# Side-chain substitutions in a minibinder against a Cellulomonas discoidin domain-containing protein

The target is a discoidin domain-containing protein from Cellulomonas.

Target sequence: MGRLVDGDPATSWYTHTYNRPDYAGFKDAVGLAITLQAPATVTAITLDVNGSGGAVEVRSTDAANPTAGDVLASGALAPQTVLTLSQPTETQSIVLWFPSLAQTPDGQNRIEISNLSVS

Starting binder sequence: NTYPIRELQMFDKDGREYWVLPENGYSAMIERDDDGLFTIYLYDKDGEFVRKYPNIKSLEAAERIFDAFVEYKEANQ

Folding the sequences together gives this model.
């Protein structure tokens, strides 16, 4: 049961295996919505990633409006990815938006996050 | 200093919540449908779609389906 992301802030996750037609397409953007326990002044998001590349965008928004508002940080993924927000932001809801996939060290196209923290 | 997280929710480009389960090279994807029920999609070790089950009442029930699928495949490979 600990394999689900529901209520667990650190869980391995990946978008697909080869031959899954509904997620590995040319328009495959996925999101990760983060709800903090309480509103906070957020300055950075840190991800531990198995792989590198792709793209991530950070916004102060929620899953119902995943691309609303300004992009507060963006970049390619790295094994440790630190996304420093353009300014301290008071929020309880953050979306990480992934418009393109990273690659694992063995060359698989997926995003695999083993840890996530908000500071 | 890090802030405690209450919830993490993965969603696709269409706004649907989903979960991914890996075990022994098998995998499943679980979606929450518009009616609040779940659909599980099961994949083999080669990443090929095998089967889906809709109208599942809970994530725990979907996980049990995945566990049974993996056990069956391991026993009959």
């Amino acid at each position: 049961m600990g394999r689900l992301v529901d209520g667990d802030p650190a869980t391995s996750w990946y978008t697909h295996t080869y031959n899954r037609p509904d997620y590995a397409g040319f328009k495959d953007a996925v999101g990760l919505a983060i709800t903090l326990q309480a509103p906070a002044t957020v300055t950075a998001i840190t991800l531990d990633v198995n792989g590198s590349g792709g793209a991530v965008e950070v916004r102060s928004t929620d899953a119902a409006n995943p691309t609303a508002g300004d992009v507060l940080a963006s970049g390619a993924l790295a094994p440790q990815t630190v996304l420093t927000l353009s300014q301290p932001t008071e929020t309880q809801s953050i979306v990480l938006w992934f418009p393109s996939l990273a690659q694992t060290p063995d060359g698989q196209n997926r995003i695999e996050i083993s840890n996530l923290s908000v500071s | 200093n890090t802030y405690p997280i209450r919830e993490l929710q993965m969603f696709d480009k269409d706004g649907r919540e989903y979960w991914v389960l890996p075990e022994n090279g098998y995998s499943a994807m679980i979606e929450r449908d518009d009616d609040g029920l779940f659909t599980i999609y099961l994949y083999d070790k080669d990443g090929e779609f095998v089967r889906k089950y809709p109208n599942i009442k809970s994530l725990e029930a979907a996980e049990r389906i995945f566990d049974a699928f993996v056990e069956y495949k391991e026993a009959n490979q």

Nothing here is measured in a laboratory: every structure and every effect is a computational prediction.

## The N-terminal loop, the first strand and position 47

The first variant, P4R+G47R, places arginine in two binder loops. P4 forms a backbone hydrogen bond with target Q37, whereas G47 has no lasting contact. The pair probably leaves the binder holding the target less tightly, by prediction, and the starting design remains the parent sequence.

R4 keeps the backbone bond. R47 lies against target Y14 and forms a salt bridge with target E112, but also approaches the positive charge of target R110. Elsewhere, binder L8 loses target L116 and binder P22 loses target Y14. Charge repulsion or the loss of proline's rigidity could outweigh the salt bridge, although the two substitutions cannot be separated.

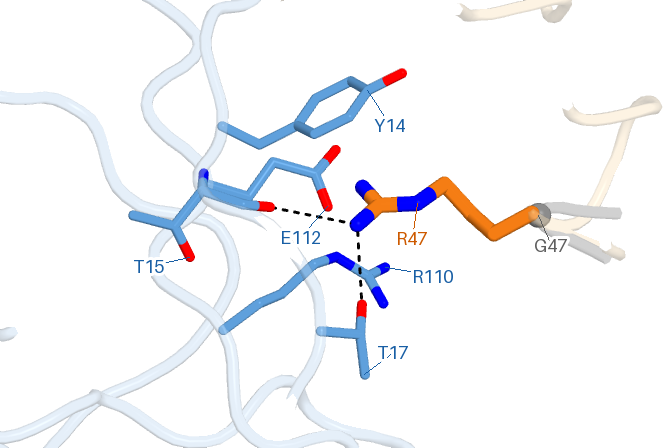
G47R near target Y14, R110 and E112, with the old binder superposed on the new pose, the old side chain in gray, the new one in orange and target residues in blue. Here and below, any dashes link polar atoms that lie close in one sampled model; the discussion ignores those that don't recur across predictions.

In T2S+M10Q+D12N, binder T2 starts against target S117, M10 rests on target W13, and D12 only grazes target A29. The modelled interface after these substitutions is plausibly less stable, and they are discarded. The binder cannot be placed reliably, so its new contacts are unknown. A polar amide may be a poor replacement for methionine beside a tryptophan, but the variant also removes a methyl group at position 2 and a charge at position 12.

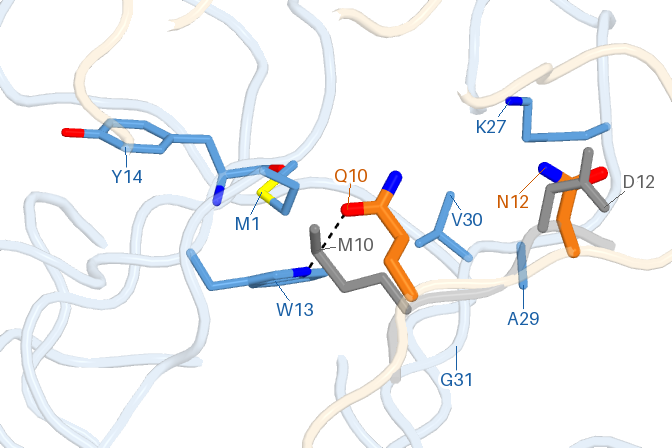
M10Q and D12N, shown with target residues including W13, K27, A29 and V30.

I5V+M10R+F11Y alters three hydrophobic residues of the binder. I5 touches target P9, I34 and V118, and M10 touches target W13. F11 makes a backbone hydrogen bond with target G31 and sits among target G31, L32, A33, A63, P66, V95 and W97. The prediction is a large regression from the parent sequence, which is retained. Again no dependable pose emerges. Placing a charge at position 10 or a hydroxyl at position 11 against largely nonpolar surface could be costly, since either group would give up water without an obvious partner.

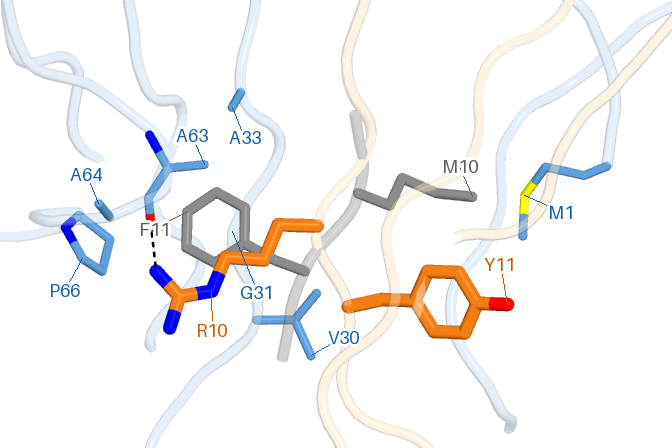
F11Y and M10R, shown with target residues including V30, G31, A33, A63 and P66.

## The loops at positions 13 and 47 and the fourth strand

K13E+G47Y reverses the charge of binder K13, which only brushes target A29 and W97, and puts an aromatic ring on the noncontacting G47. Together the substitutions are expected to strengthen the complex, and this variant becomes the parent sequence.

E13 lies against target K27, D28 and W97 and hydrogen-bonds to the D28 backbone. Y47 reaches target T17 and Q108, while binder Y18 gains target K27. A glutamate may suit the neighbourhood of that lysine despite the nearby negative charge of D28, and tyrosine covers surface that glycine cannot reach. Either substitution, or both, may account for the gain.

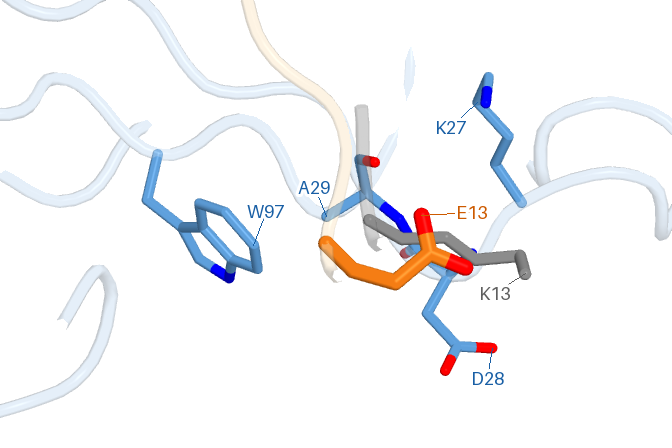
K13E beside target K27, D28, A29 and W97.

Y43F removes the hydroxyl from a tyrosine in the binder's fourth strand that rests against target H16. The binder is predicted to hold the target about as tightly as before, and the substitution is not adopted here. F43 keeps H16 and adds target F26. Binder L8 also gains target P9, binder E23 forms a salt bridge with target R3, and Y47 makes a backbone hydrogen bond to target N19. The hydroxyl appears dispensable, and the added contacts bring no evident benefit.

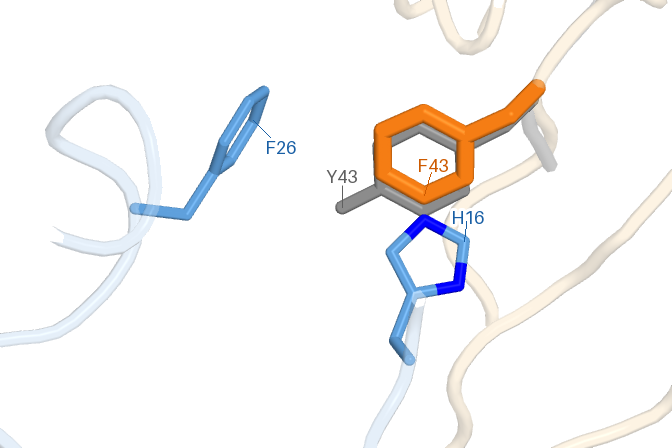
Y43F beside target H16 and F26.

## Position 6 and the first helix

R6A+L59V shortens two binder side chains. R6, in the N-terminal loop, makes a backbone hydrogen bond with target T35 and lies across T35 and Q37. L59, in the first helix, has only marginal contact with target L4. The modelled interface is much less stable, and the parent sequence stands.

A6 preserves the backbone bond and the Q37 contact but no longer covers T35. V59 has no persistent target contact, and binder M10 loses target Y14. These losses seem small for so large an effect. Valine, which branches close to the backbone and is less suited to helices than leucine, might disturb the binder's own fold.

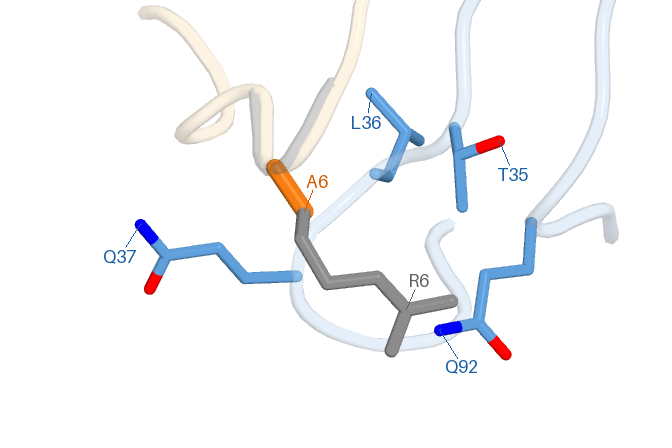
R6A beside target T35, L36, Q37 and Q92.

L59M changes the same helical leucine alone, on the fringe of target L4. The computed result is a regression from the parent sequence, so leucine stays. M59 makes no steady contact with the target. Because methionine is well suited to helices, helix preference cannot be a sufficient explanation at this position. Leucine's particular shape may support the binder's fold or its approach to L4, though the contacts do not establish this.

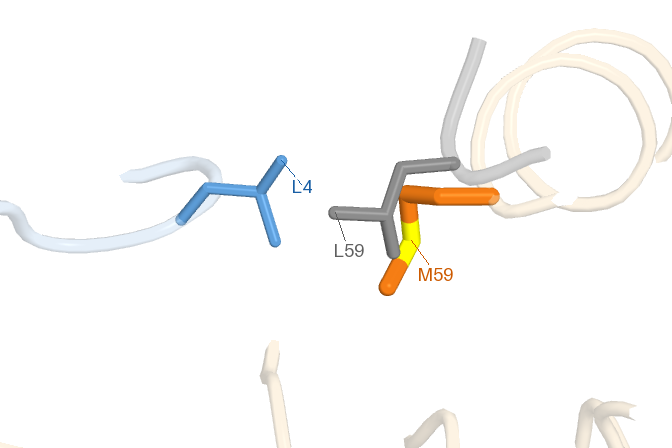
L59M near target L4.

## The second strand and its neighbours

The next variant is Q9P+V20T+Y43F. Binder Q9 makes a backbone hydrogen bond with target A33, V20 in the second strand touches target Y14, T15 and H16, and Y43 also touches H16. The combination is expected to strengthen the complex, and all three substitutions enter the parent sequence.

P9 retains the backbone bond and settles its ring against A33. T20 keeps the contacts of valine, adds target V5 and hydrogen-bonds to H16, while F43 again reaches target F26. Binder M29 gains target Y18, and the E23 salt bridge and Y47 backbone bond seen with Y43F return. Since Y43F alone has no clear effect, the gain more likely involves the other two. Proline may preorganize the loop, and threonine offers histidine a polar partner while keeping valine's shape.

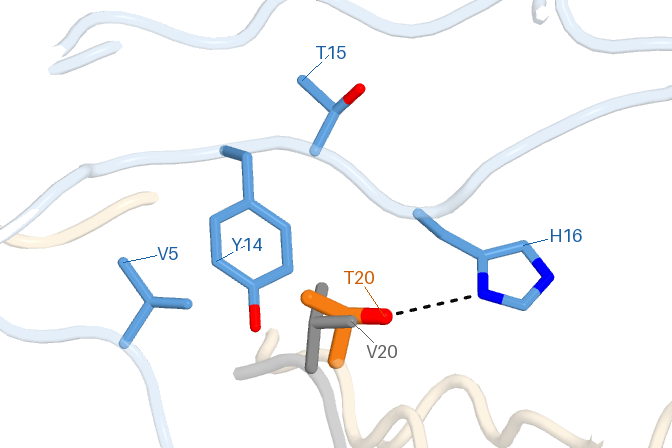
V20T beside target V5, Y14, T15 and H16.

Y18L replaces a tyrosine in the binder's second strand that hydrogen-bonds to the backbone of target H16 and touches target K27 and V30. The prediction is that the binder now holds the target more tightly, and L18 is carried forward.

Leucine keeps only the V30 contact. Binder L21 also loses target L4, and binder P22 loses target Y14, so the contacts alone do not explain the improvement. A smaller aliphatic side chain may fit beside V30 with less strain, or avoid the cost of burying a hydroxyl.

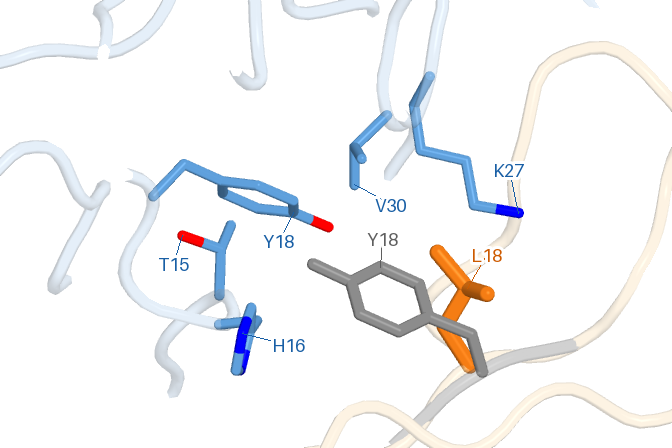
Y18L among target T15, H16, Y18, K27 and V30.

## The N-terminal loop and the surface around target K27

Y3E exchanges an aromatic residue of the binder for an acid. Y3 covers target L36, A40, T41, V42, V118 and S119, and hydrogen-bonds to the backbones of T41 and V118. The modelled interface is plausibly as stable as before, and the parent sequence keeps Y3. E3 gives up all these contacts and makes only a backbone hydrogen bond with target Q37. The tolerance suggests that this end of the loop contributes less than its extensive contacts imply.

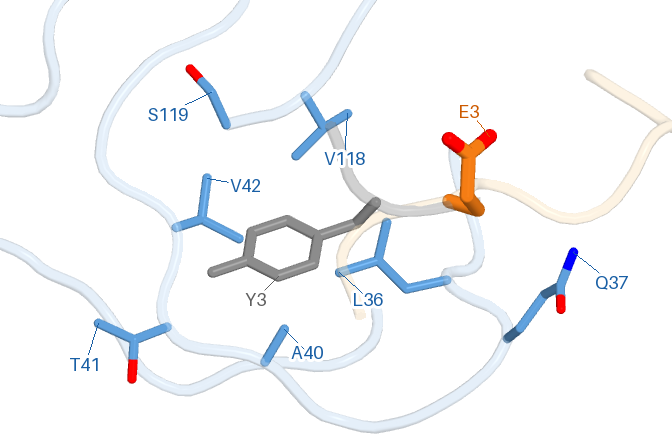
Y3E with target L36, Q37, A40, T41, V42, V118 and S119.

E13Y+E48M removes two acidic loop residues from the binder. E13 touches target K27, D28 and W97 and bonds to the D28 backbone, while E48 hydrogen-bonds to target N19. The variant is computed to be a regression from the parent sequence and is set aside.

Y13 still meets D28 and W97 but loses K27 and the hydrogen bond, and M48 merely skims N19. Binder T20 also loses target T15, and binder A28 loses its backbone bond to target H16. Polar pairing at one or both positions probably matters more than added hydrophobic bulk.

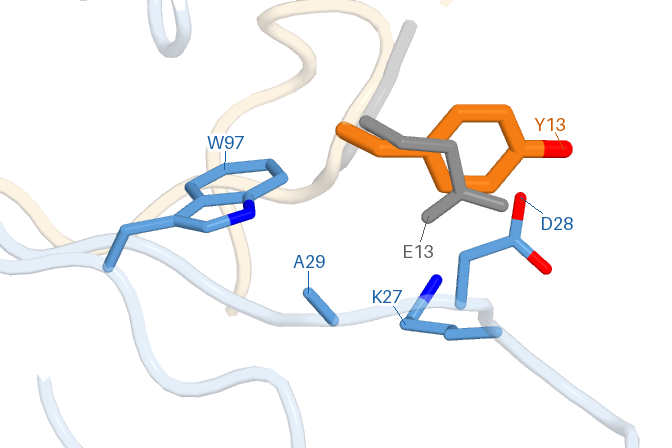
E13Y beside target K27, D28, A29 and W97.

I5V, now tested alone, trims a binder isoleucine that contacts target I34 and V118. It is expected to leave the complex essentially unchanged, and I5 is retained. V5 keeps I34 but loses V118, and binder L21 loses target R3. This tolerance suggests that the earlier decline of I5V+M10R+F11Y arises mainly at position 10 or 11, although the parent sequence differs.

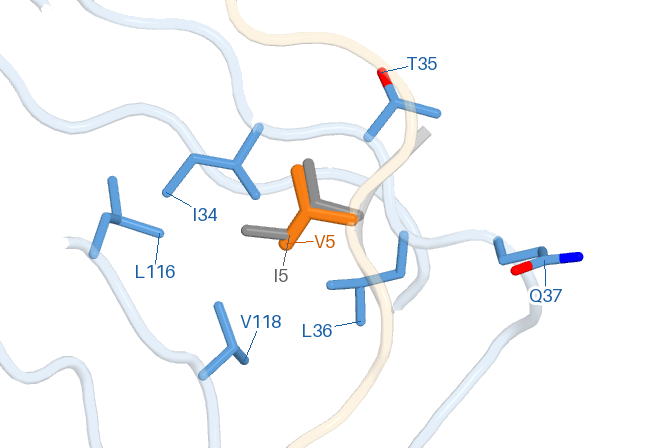
I5V with target residues including I34, L116 and V118.

## Hydrophobic positions in the strands, and the N-terminus

L18I+L21Y changes two leucines of the binder's second strand, L18 against target V30 and L21 against target R3. Predicted binding is about as tight as before, and neither substitution is kept. I18 preserves the V30 contact, Y21 has no consistent partner, and binder M29 loses target Y18. Unless opposing effects cancel, position 18 accepts either branched side chain and the contact made by L21 is of little consequence.

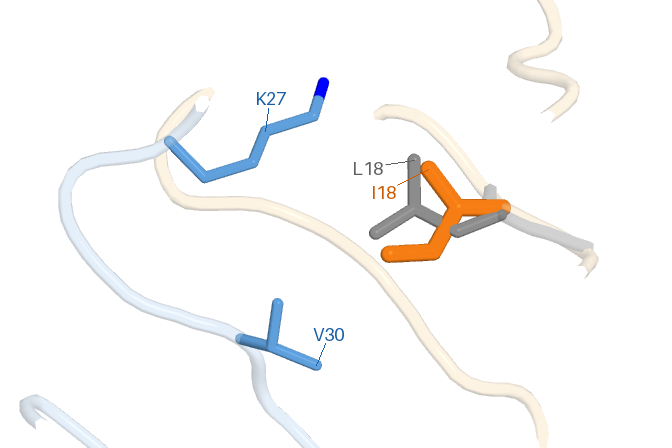
L18I beside target K27 and V30.

M10I+F11D+Y41L involves the binder's first and fourth strands. In this parent sequence M10 touches target L4, W13, T15 and V30, F11 occupies its patch around target A63, P66, V95 and W97, and Y41 rests on target F26. The modelled interface is far less stable, and the variant is rejected. No trustworthy binding geometry is obtained. Burying aspartate in a nonpolar patch is a likely cause, but the reshaped side chains at positions 10 and 41 may also contribute.

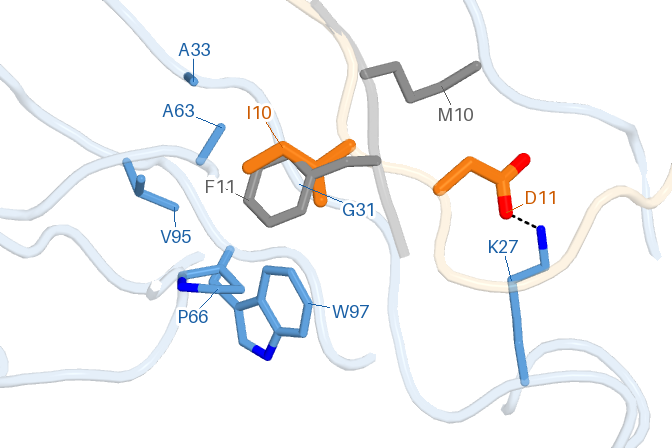
M10I and F11D, shown with target residues including G31, A63, P66, V95 and W97.

F11I changes only the binder phenylalanine on that patch, which also bonds through its backbone to target G31. The prediction shows no clear change from the parent sequence, so F11 stays. I11 keeps the backbone bond and contacts with target G31, A63 and P66, but loses L32, A33, V95 and W97. Binder P22 regains target Y14. An aromatic ring thus appears unnecessary. A requirement for nonpolar character would fit all the variants at this position, although tyrosine and aspartate are never tested alone.

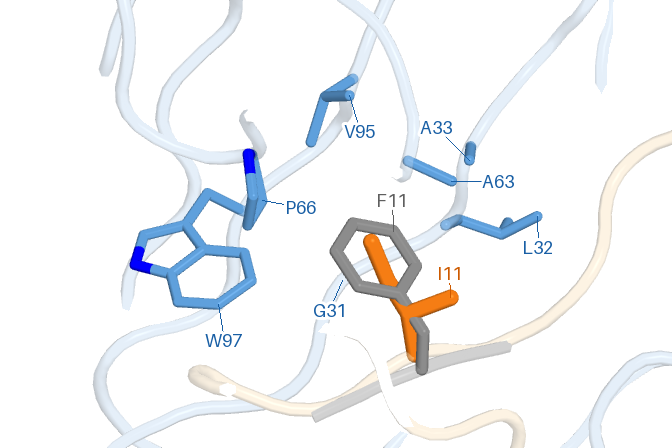
F11I among target G31, L32, A33, A63, P66, V95 and W97.

N1S+R6A alters binder N1, which lightly touches target V118 and S119, and R6, which lies across target T35 and Q37. The pair is expected to leave the complex about as stable as before and is not carried forward. S1 remains peripheral, while A6 again keeps the backbone bond to T35 and the contact with Q37. The arginine side chain seems dispensable here, which points to L59V as the likelier source of the large decline in R6A+L59V.

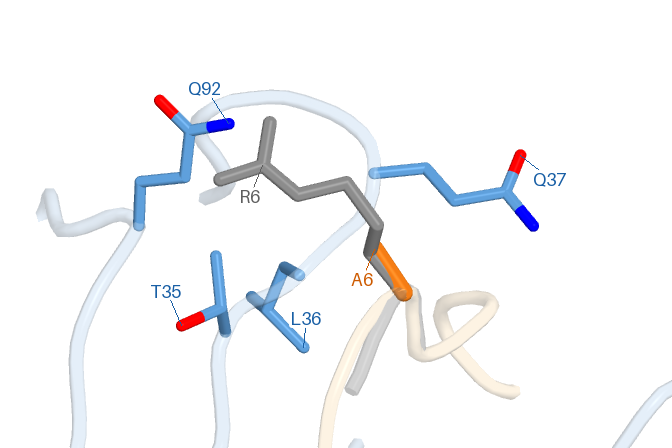
R6A near target T35, L36, Q37 and Q92.

## The interface as a whole

The best design is the parent sequence established by Y18L, and it carries Q9P+K13E+Y18L+V20T+Y43F+G47Y relative to the start. It is predicted to form a much better complex than the starting design, and its interface is modelled with confidence.

Final binder sequence: NTYPIRELPMFDEDGRELWTLPENGYSAMIERDDDGLFTIYLFDKDYEFVRKYPNIKSLEAAERIFDAFVEYKEANQ

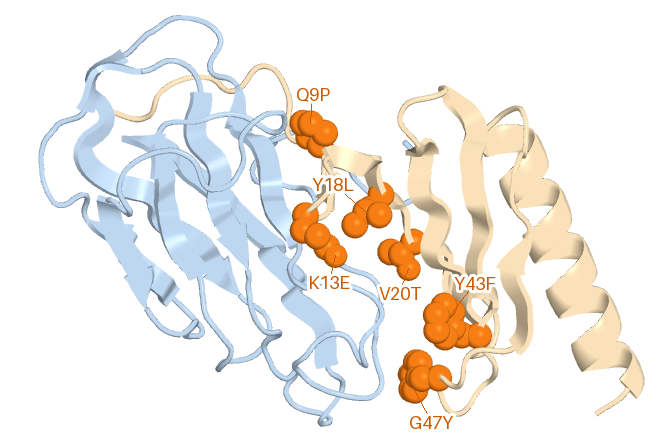
The whole final complex, with the target in pale blue, the binder in pale orange and side chains that differ from the start as orange spheres.

The predictions favor a binder whose residues 4 to 11 run along target G31 to Q37, held by backbone hydrogen bonds and accepting proline at position 9. They favor nonpolar side chains where this segment ends: phenylalanine or isoleucine at position 11 against target A63 and P66, and methionine at position 10 against target W13. Every variant that changes M10 fares worse, though always alongside other substitutions.

Around target H16 to V30, the favored binder has leucine or isoleucine at position 18 against V30, threonine at position 20 to bond with H16, and an aromatic residue at position 43 near H16 and F26. Its loops present E13 to target K27 and the D28 backbone, Y47 to target T17 and Q108, and E48 to target N19. Of these, E13, T20, Y47 and E48 are supported only by combined substitutions.

Binder positions 1, 3, 5, 6 and 21 appear tolerant of the substitutions tried. The predictions argue against replacing L59, despite its slight contact with the target. More tentatively, they disfavor polar or charged side chains at positions 10 and 11, the paired arginines at positions 4 and 47, and exchanging both E13 and E48 for hydrophobic residues.